# Side-chain swaps in a nanobody modelled against an HMA domain

Target, an HMA domain-containing protein from Methylocystaceae: MIVLDVSGMTCDGCSKSVQSALSARDPDAVVVVNRVARRVSADTTLTAEEAIAAIEAAGYDAQLAVTG

Starting nanobody: QVQLVESGGGLVQAGGSLRLSCAASGFTLSDYETAWFRRAPGKEREFVAAIFARLGRTYYADSVKGRFTISRDHAKNTVSLQMNSLRPEDTAVYYCAAEKASGGPYIDIQGLDYWGQGTRVTVSA

Predicted complex (target, then binder):
């Protein structure tokens, strides 16, 4: 499971765009978006690098989340 | 008419357990992404846990991971939240919410369509 910090998801359509970007690469990915926390969690076969690249191609900034 | 009805709330001592249930009428929960949220007095709704239509996949907020378990009963058309090791901070009204599954397993926490009325959970010190 990958947890990403994702900036720029200010609307419902934005969250769906992020989900669609991941789903295009992994159709079975589980995606949970928390727009207030700016966080996307994914249970996916993609590597963190692949997931970040897909989200950035959709127009959002993404990086691995630091959890503490 | 589409409805979600929560039950199982109550007063419990810290360290105790409660089991919440969410019963759906007017639709089949197996076709929906279902989540539990909670709202403490004076605060915004907070995501707790989700169970997805496909494969029964689950996801938990960090604050409840390892203490709460979400599950689904297709025959009863219910989703349950088993809450163990309860803390005073878990005091809130708990809401069941659902969104029709489309494509892959996906929830936008701020975008859920259907909500129950809530069931109150009070955890005393």
């Amino acid at each position: 499971m990958i947890v990403l910090d994702v900036s720029g998801m200010t609307c419902d359509g934005c969250s769906k765009s992020v989900q669609s970007a991941l789903s295009a690469r992994d159709p079975d990915a589980v995606v949970v978006v928390n727009r207030v926390a700016r966080r996307v969690s994914a249970d996916t076969t993609l590597t963190a690098e692949e997931a970040i690249a897909a989200i950035e191609a959709a127009g959002y900034d993404a990086q691995l989340a630091v959890t503490g | 008419q589409v409805q979600l009805v929560e039950s199982g709330g109550g007063l419990v001592q810290a360290g105790g357990s409660l089991r919440l249930s969410c019963a759906a009428s007017g639709f089949t929960l197996s076709d929906y992404e279902t989540a539990w949220f909670r709202r403490a007095p004076g605060k915004e709704r907070e995501f707790v846990a989700a169970i997805f239509a496909r494969l029964g996949r689950t996801y938990y907020a960090d604050s409840v991971k390892g203490r709460f378990t979400i599950s689904r009963d297709h025959a009863k058309n219910t989703v349950s939240l088993q809450m163990n090791s309860l803390r005073p901070e878990d005091t809130a009204v708990y809401y069941c919410a659902a969104e029709k599954a489309s494509g892959g397993p996906y929830i936008d926490i701020q975008g859920l369509d259907y909500w129950g009325q809530g069931t109150r959970v009070t955890v005393s010190a």

The site centres on a target strand running from Val30 to Asn34, which pairs with the binder's CDR3 through backbone hydrogen bonds. CDR3 also reaches the target's helix at Ser15, Lys16 and Gln19 and its loop at Arg35 and Val36, while CDR2 lies over the sheet toward Ser41 and Asp43. Numbering is sequential along each chain, with no antibody scheme applied. All structures and binding effects here are computed, and none is measured. Each mutant is compared with its parent, the best design so far.

## 1. Y59M

Tyr59 in the binder's CDR2 rests against target Met1, Val32 and Ser41 and hydrogen-bonds to the serine. With methionine, predicted affinity is higher, and this mutant becomes the parent.

Met59 keeps those neighbours and adds target Val30, Val31, Ala42 and Asp43, while binder Phe47 reaches Val32. The flexible chain probably fits the sheet well enough to outweigh three lost polar links: the Ser41 bond, binder Arg54's salt bridge to target Asp28, and binder Tyr106's bond to the Lys16 backbone.

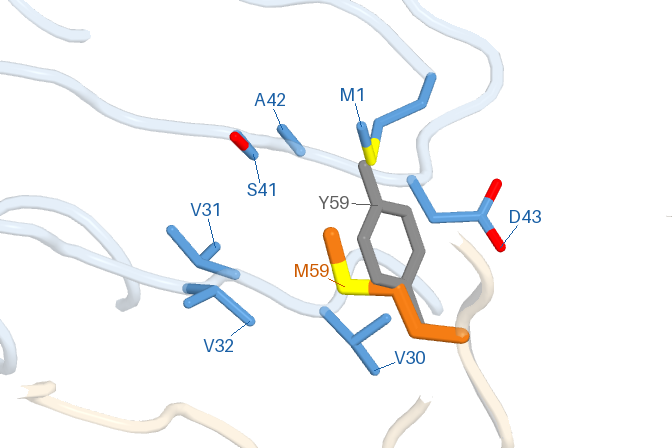
Y59M beside target Met1, Val30 to Val32 and Ser41 to Asp43, with the old side chain gray, the new one orange and target residues blue. Here and below, any dashes link polar atoms that lie close in one sampled model; some don't hold up in repeat predictions, and the text doesn't count them.

## 2. D108Q

In CDR3, Asp108 touches target Ser15 and forms a salt bridge with Arg35. The glutamine mutant ranks lower and is set aside.

Gln108 hydrogen-bonds to Ser15 but leaves Arg35, and binder Ile109 loses its packing against target Val33. A neutral amide apparently cannot replace the charge pair.

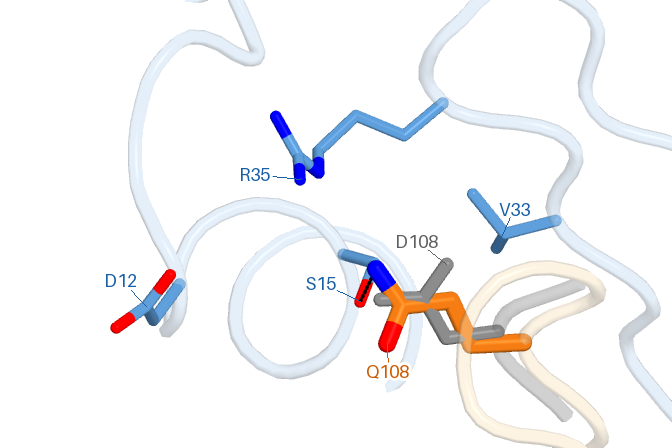
D108Q with target Asp12, Ser15, Val33 and Arg35.

## 3. I107Y

The backbone of binder Ile107 pairs with target Val31 and Val33. Tyrosine makes a far poorer predicted binder, so the parent stays.

No reliable pose emerges to explain this. One possibility is that the large ring cannot fit while the two backbones stay paired.

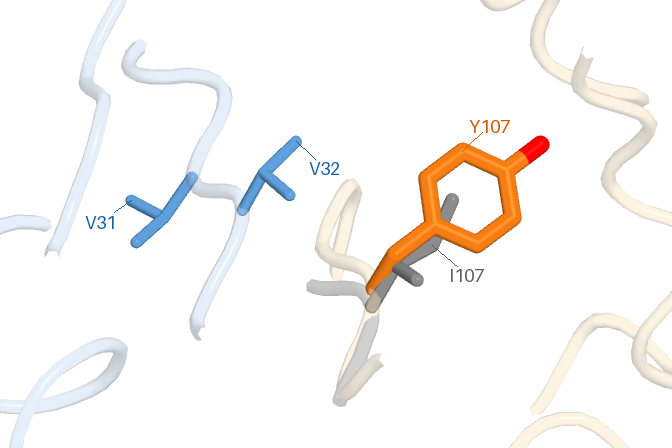
I107Y next to target Val31 and Val32.

## 4. F52D

Phe52 of CDR2 leans on target Val30. The modelled interaction gets much weaker with aspartate, and the swap is dropped.

The mutant cannot be placed with confidence. Trading an aromatic ring for a carboxylate probably removes hydrophobic cover from the valine and leaves a charge without a partner.

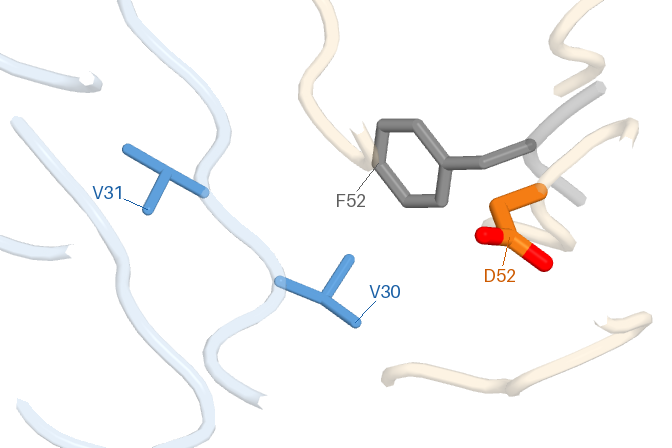
F52D near target Val30 and Val31.

## 5. P105L

Binder Pro105, in CDR3, touches target Val30 and shares a backbone hydrogen bond with Val31. Leucine is predicted to be helpful and is carried forward.

Leu105 retains both contacts and extends to target Gln19 and Asp28, suggesting that it fills space beyond proline's reach. Framework Asp62 also gains a hydrogen bond to the backbone of target Met1.

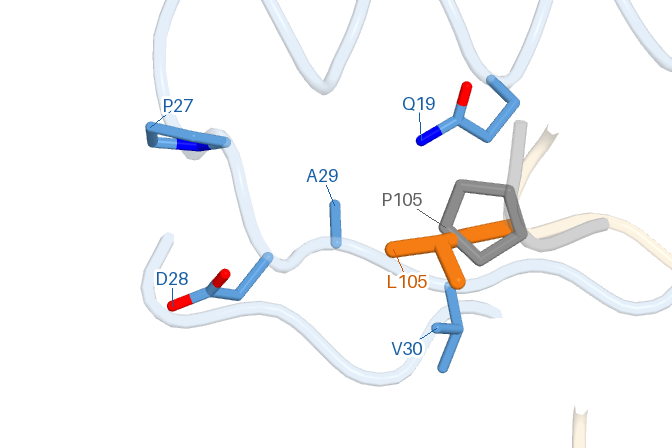
P105L with target Gln19 and Pro27 to Val30.

## 6. I109W

Ile109 of CDR3 lies along target Val32, Val33 and Asn34, its backbone bonded to Val33. Predicted affinity is about the same with tryptophan, and the parent is retained.

Trp109 preserves the backbone bond but packs only against Asn34. The main chain may matter more here than the exact side-chain fit.

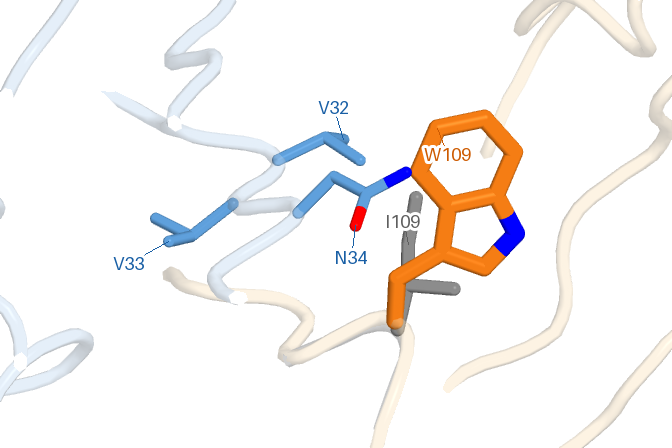
I109W alongside target Val32, Val33 and Asn34.

## 7. Q110D

Binder Gln110 hydrogen-bonds to target Asn34 and the Arg35 backbone, and rests on Arg35 and Val36. This mutant ranks lower, so glutamine stays.

Asp110 loses both bonds and only grazes the loop, although binder Asp108 gains a bond to target Ser15. Aspartate is shorter and has no side-chain donor, which may explain the loss.

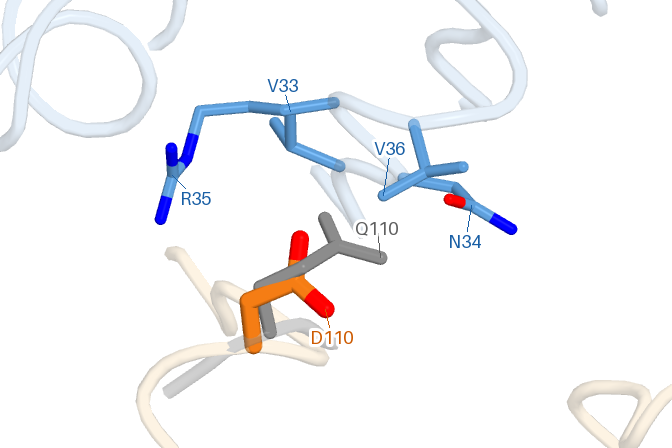
Q110D with target Val33 to Val36.

## 8. F52D

The swap of binder Phe52, which still covers target Val30, recurs on the parent carrying Leu105. Predicted affinity is again far lower, and phenylalanine remains.

Once more there is no trustworthy pose. The added CDR3 packing does not seem to compensate for losing this hydrophobic contact.

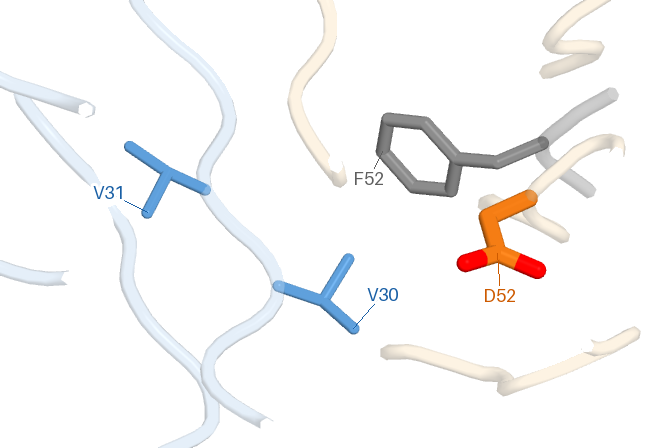
F52D beside target Val30 and Val31.

## 9. R57Y, T58H and Q110N

In CDR2, Arg57 forms a salt bridge with target Asp43, touches Val30 and bonds to the Asp28 backbone, while Thr58 only brushes Asp43. Binder Gln110 holds target Asn34 to Val36. Together the swaps are predicted to be harmless but bring no clear gain, and none is kept.

Tyr57 gives up the salt bridge, hydrogen-bonds to Asp28 and packs against it and Val30. His58 stays marginal, and Asn110 bonds to the Arg35 and Val36 backbone but loses Asn34. Gains and losses may cancel, though the individual effects cannot be separated.

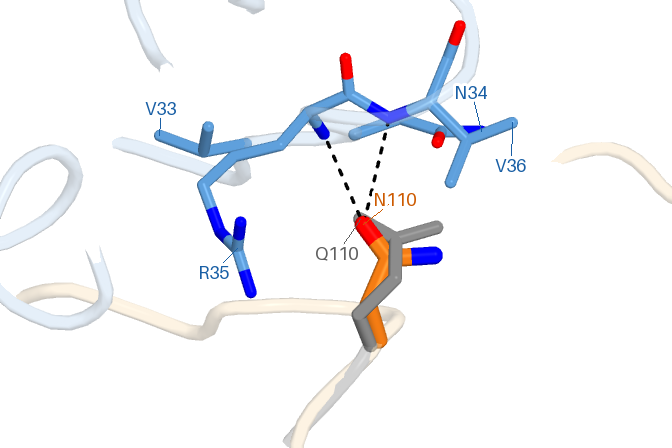
Q110N with target Val33 to Val36.

## 10. M59Y, L105P and Q110E

Two reversions accompany a new acid. In the parent, Met59 spans the target's sheet, Leu105 reaches Gln19, Asp28 and Val30, and Gln110 bonds to Asn34 and Arg35. The combination ranks far lower and is discarded.

No dependable pose is available. Undoing two helpful swaps plausibly contributes, but this mutant cannot apportion the loss among the three.

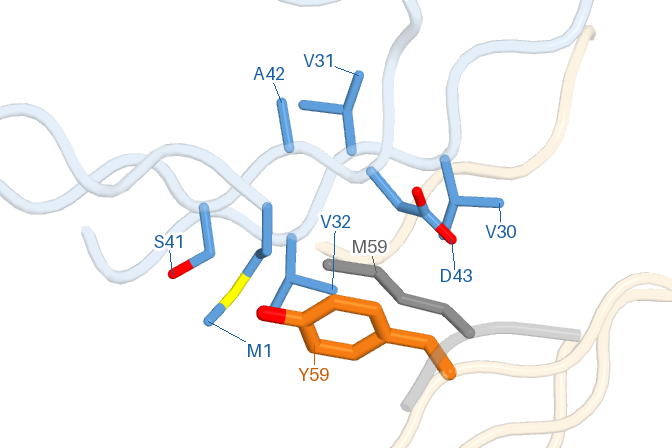
M59Y among target Met1, Val30 to Val32 and Ser41 to Asp43.

## 11. I109P

Binder Ile109 contacts target Val32 to Asn34 and pairs with the Val33 backbone. Proline is predicted to be very harmful, leaving the parent unchanged.

The pose is uncertain, but chemistry suggests a reason. Proline lacks a backbone NH and fits poorly in strands, so it probably disrupts the pairing that isoleucine and tryptophan both allow.

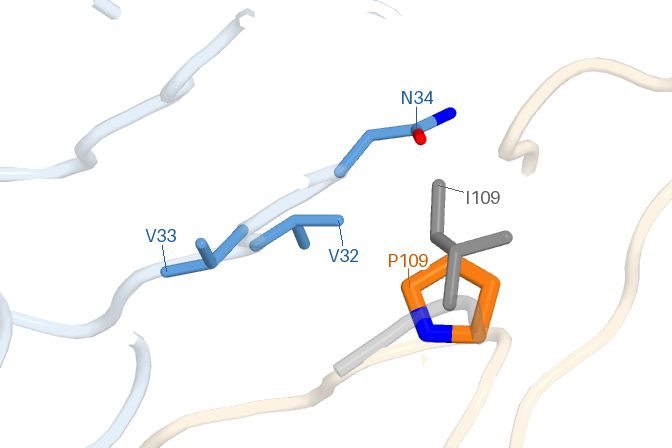
I109P next to target Val32, Val33 and Asn34.

## 12. Y106T

Tyr106 of CDR3 lies against the target's helix at Ser15, Lys16 and Gln19. With threonine the modelled interaction gets weaker, and tyrosine is retained.

Thr106 reaches only Gln19, probably being too small to cover the helix surface. Elsewhere, binder Asp62 loses its bond to target Met1, while Asp108 gains one to Ser15.

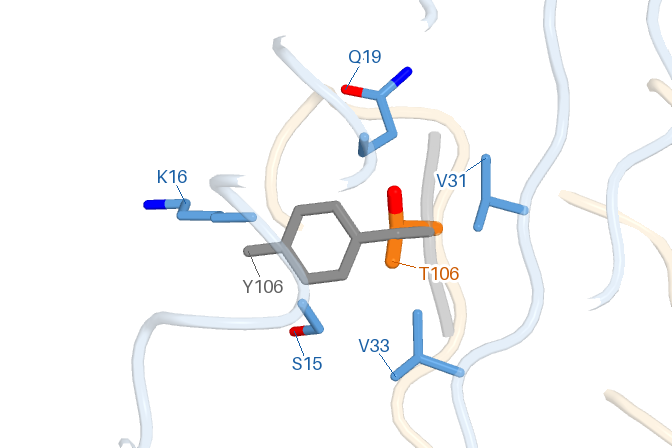
Y106T with target Ser15, Lys16, Gln19, Val31 and Val33.

## 13. I107L, I109W and L112I

All three swaps fall in CDR3. Ile107 and Ile109 pair with the target strand, the latter also packing along Val32 to Asn34, whereas Leu112 has no lasting target contact. The mutant is a better predicted binder and becomes the parent.

Leu107 keeps its backbone bonds and adds packing against Val32. Trp109 stays paired and covers Val33 and Asn34, Ile112 remains off the interface, and binder Asp108 gains a bond to target Ser15. Leucine may take over the Val32 contact that tryptophan gives up. I109W alone changes little, so the gain likely involves one or both of its companions.

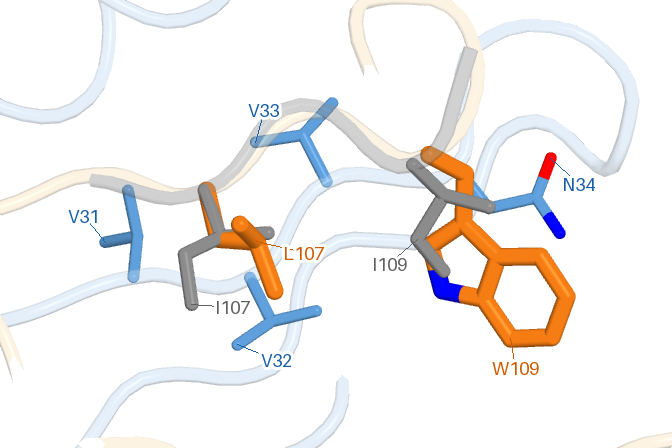
I107L and I109W along target Val31 to Asn34.

## 14. M59Y

This reversion is now made alone, replacing a binder methionine that touches target Met1, Val30, Val32 and Ser41 to Asp43. Predicted affinity is lower, so Met59 stays.

Tyr59 misses Ser41 and Ala42. Binder Asp62 loses its bond to Met1, Asp108 its packing against Ser15, and Leu105 exchanges Gln19 for target Ala29. As in the first mutant, a flexible chain seems to suit this surface better than a rigid ring.

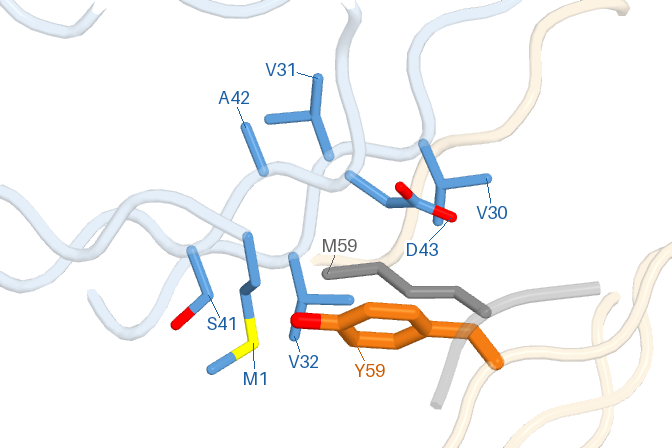
M59Y with target Met1, Val30 to Val32 and Ser41 to Asp43.

## 15. Q110E

Binder Gln110 now hydrogen-bonds to target Asn34 and to the backbone of both Arg35 and Val36. Glutamate gives a poorer predicted binder and is not adopted.

Glu110 still packs against the loop and forms a salt bridge with Arg35, but those hydrogen bonds disappear. Since the two side chains are similar in size, the neutral amide appears more valuable here than the charge pair.

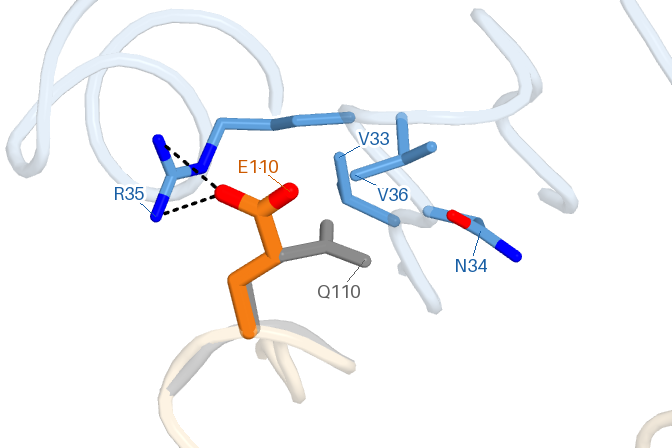
Q110E beside target Val33 to Val36.

## 16. Q110D

Aspartate replaces the same binder glutamine, with its bonds to target Asn34, Arg35 and Val36, this time next to Trp109. The swap is predicted to be harmful, and the parent stands.

Asp110 keeps the bonds to the loop backbone but loses the Asn34 bond and the Val36 packing, while binder Trp109 no longer packs against target Val33. A short acid again seems unable to match glutamine's contacts.

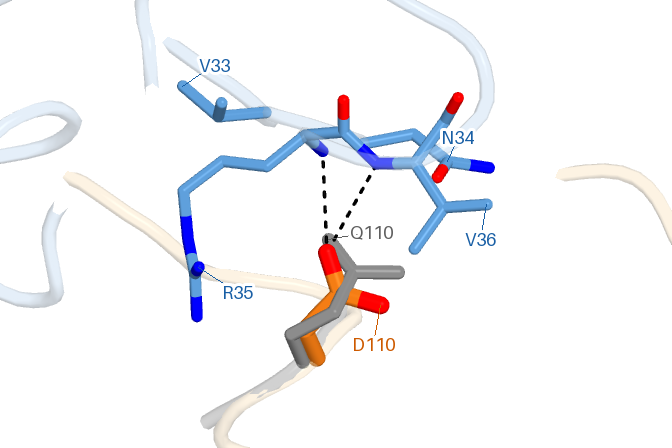
Q110D near target Val33 to Val36.

## The final design and what the target wants

The best design comes from mutant 13 and carries Y59M, P105L, I107L, I109W and L112I. It ranks far higher than the start, and its interface is predicted with moderate confidence.

Final sequence: QVQLVESGGGLVQAGGSLRLSCAASGFTLSDYETAWFRRAPGKEREFVAAIFARLGRTMYADSVKGRFTISRDHAKNTVSLQMNSLRPEDTAVYYCAAEKASGGLYLDWQGIDYWGQGTRVTVSA

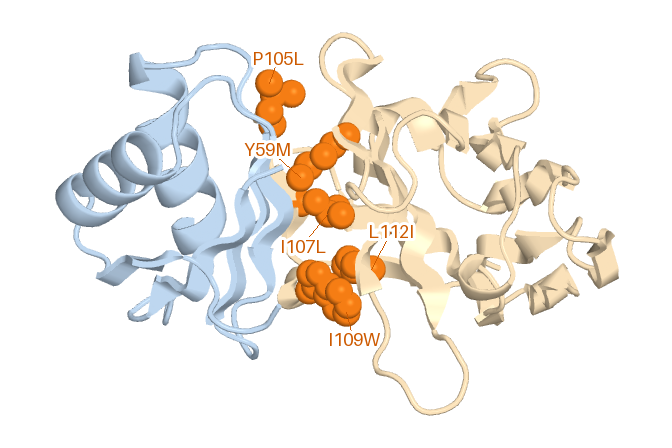
The final complex, with the target pale blue, the binder pale orange and side chains that differ from the start as orange spheres.

The predictions favor a CDR3 whose backbone pairs with target Val31 and Val33 through positions 105, 107 and 109. They favor leucine at 105 and an aliphatic residue at 107, and accept isoleucine or tryptophan at 109. Around this pairing, the preferred binder has Phe52 over target Val30, a flexible Met59 across the sheet and a broad Tyr106 against the helix. Near target Arg35, the position of a charge matters: an acid is favored at binder position 108, but a neutral amide at 110.

The predictions weigh most heavily against aspartate at 52, tyrosine at 107 and proline at 109. They also disfavor tyrosine at 59, a small residue such as threonine at 106, loss of the charge at 108, and either acid at 110.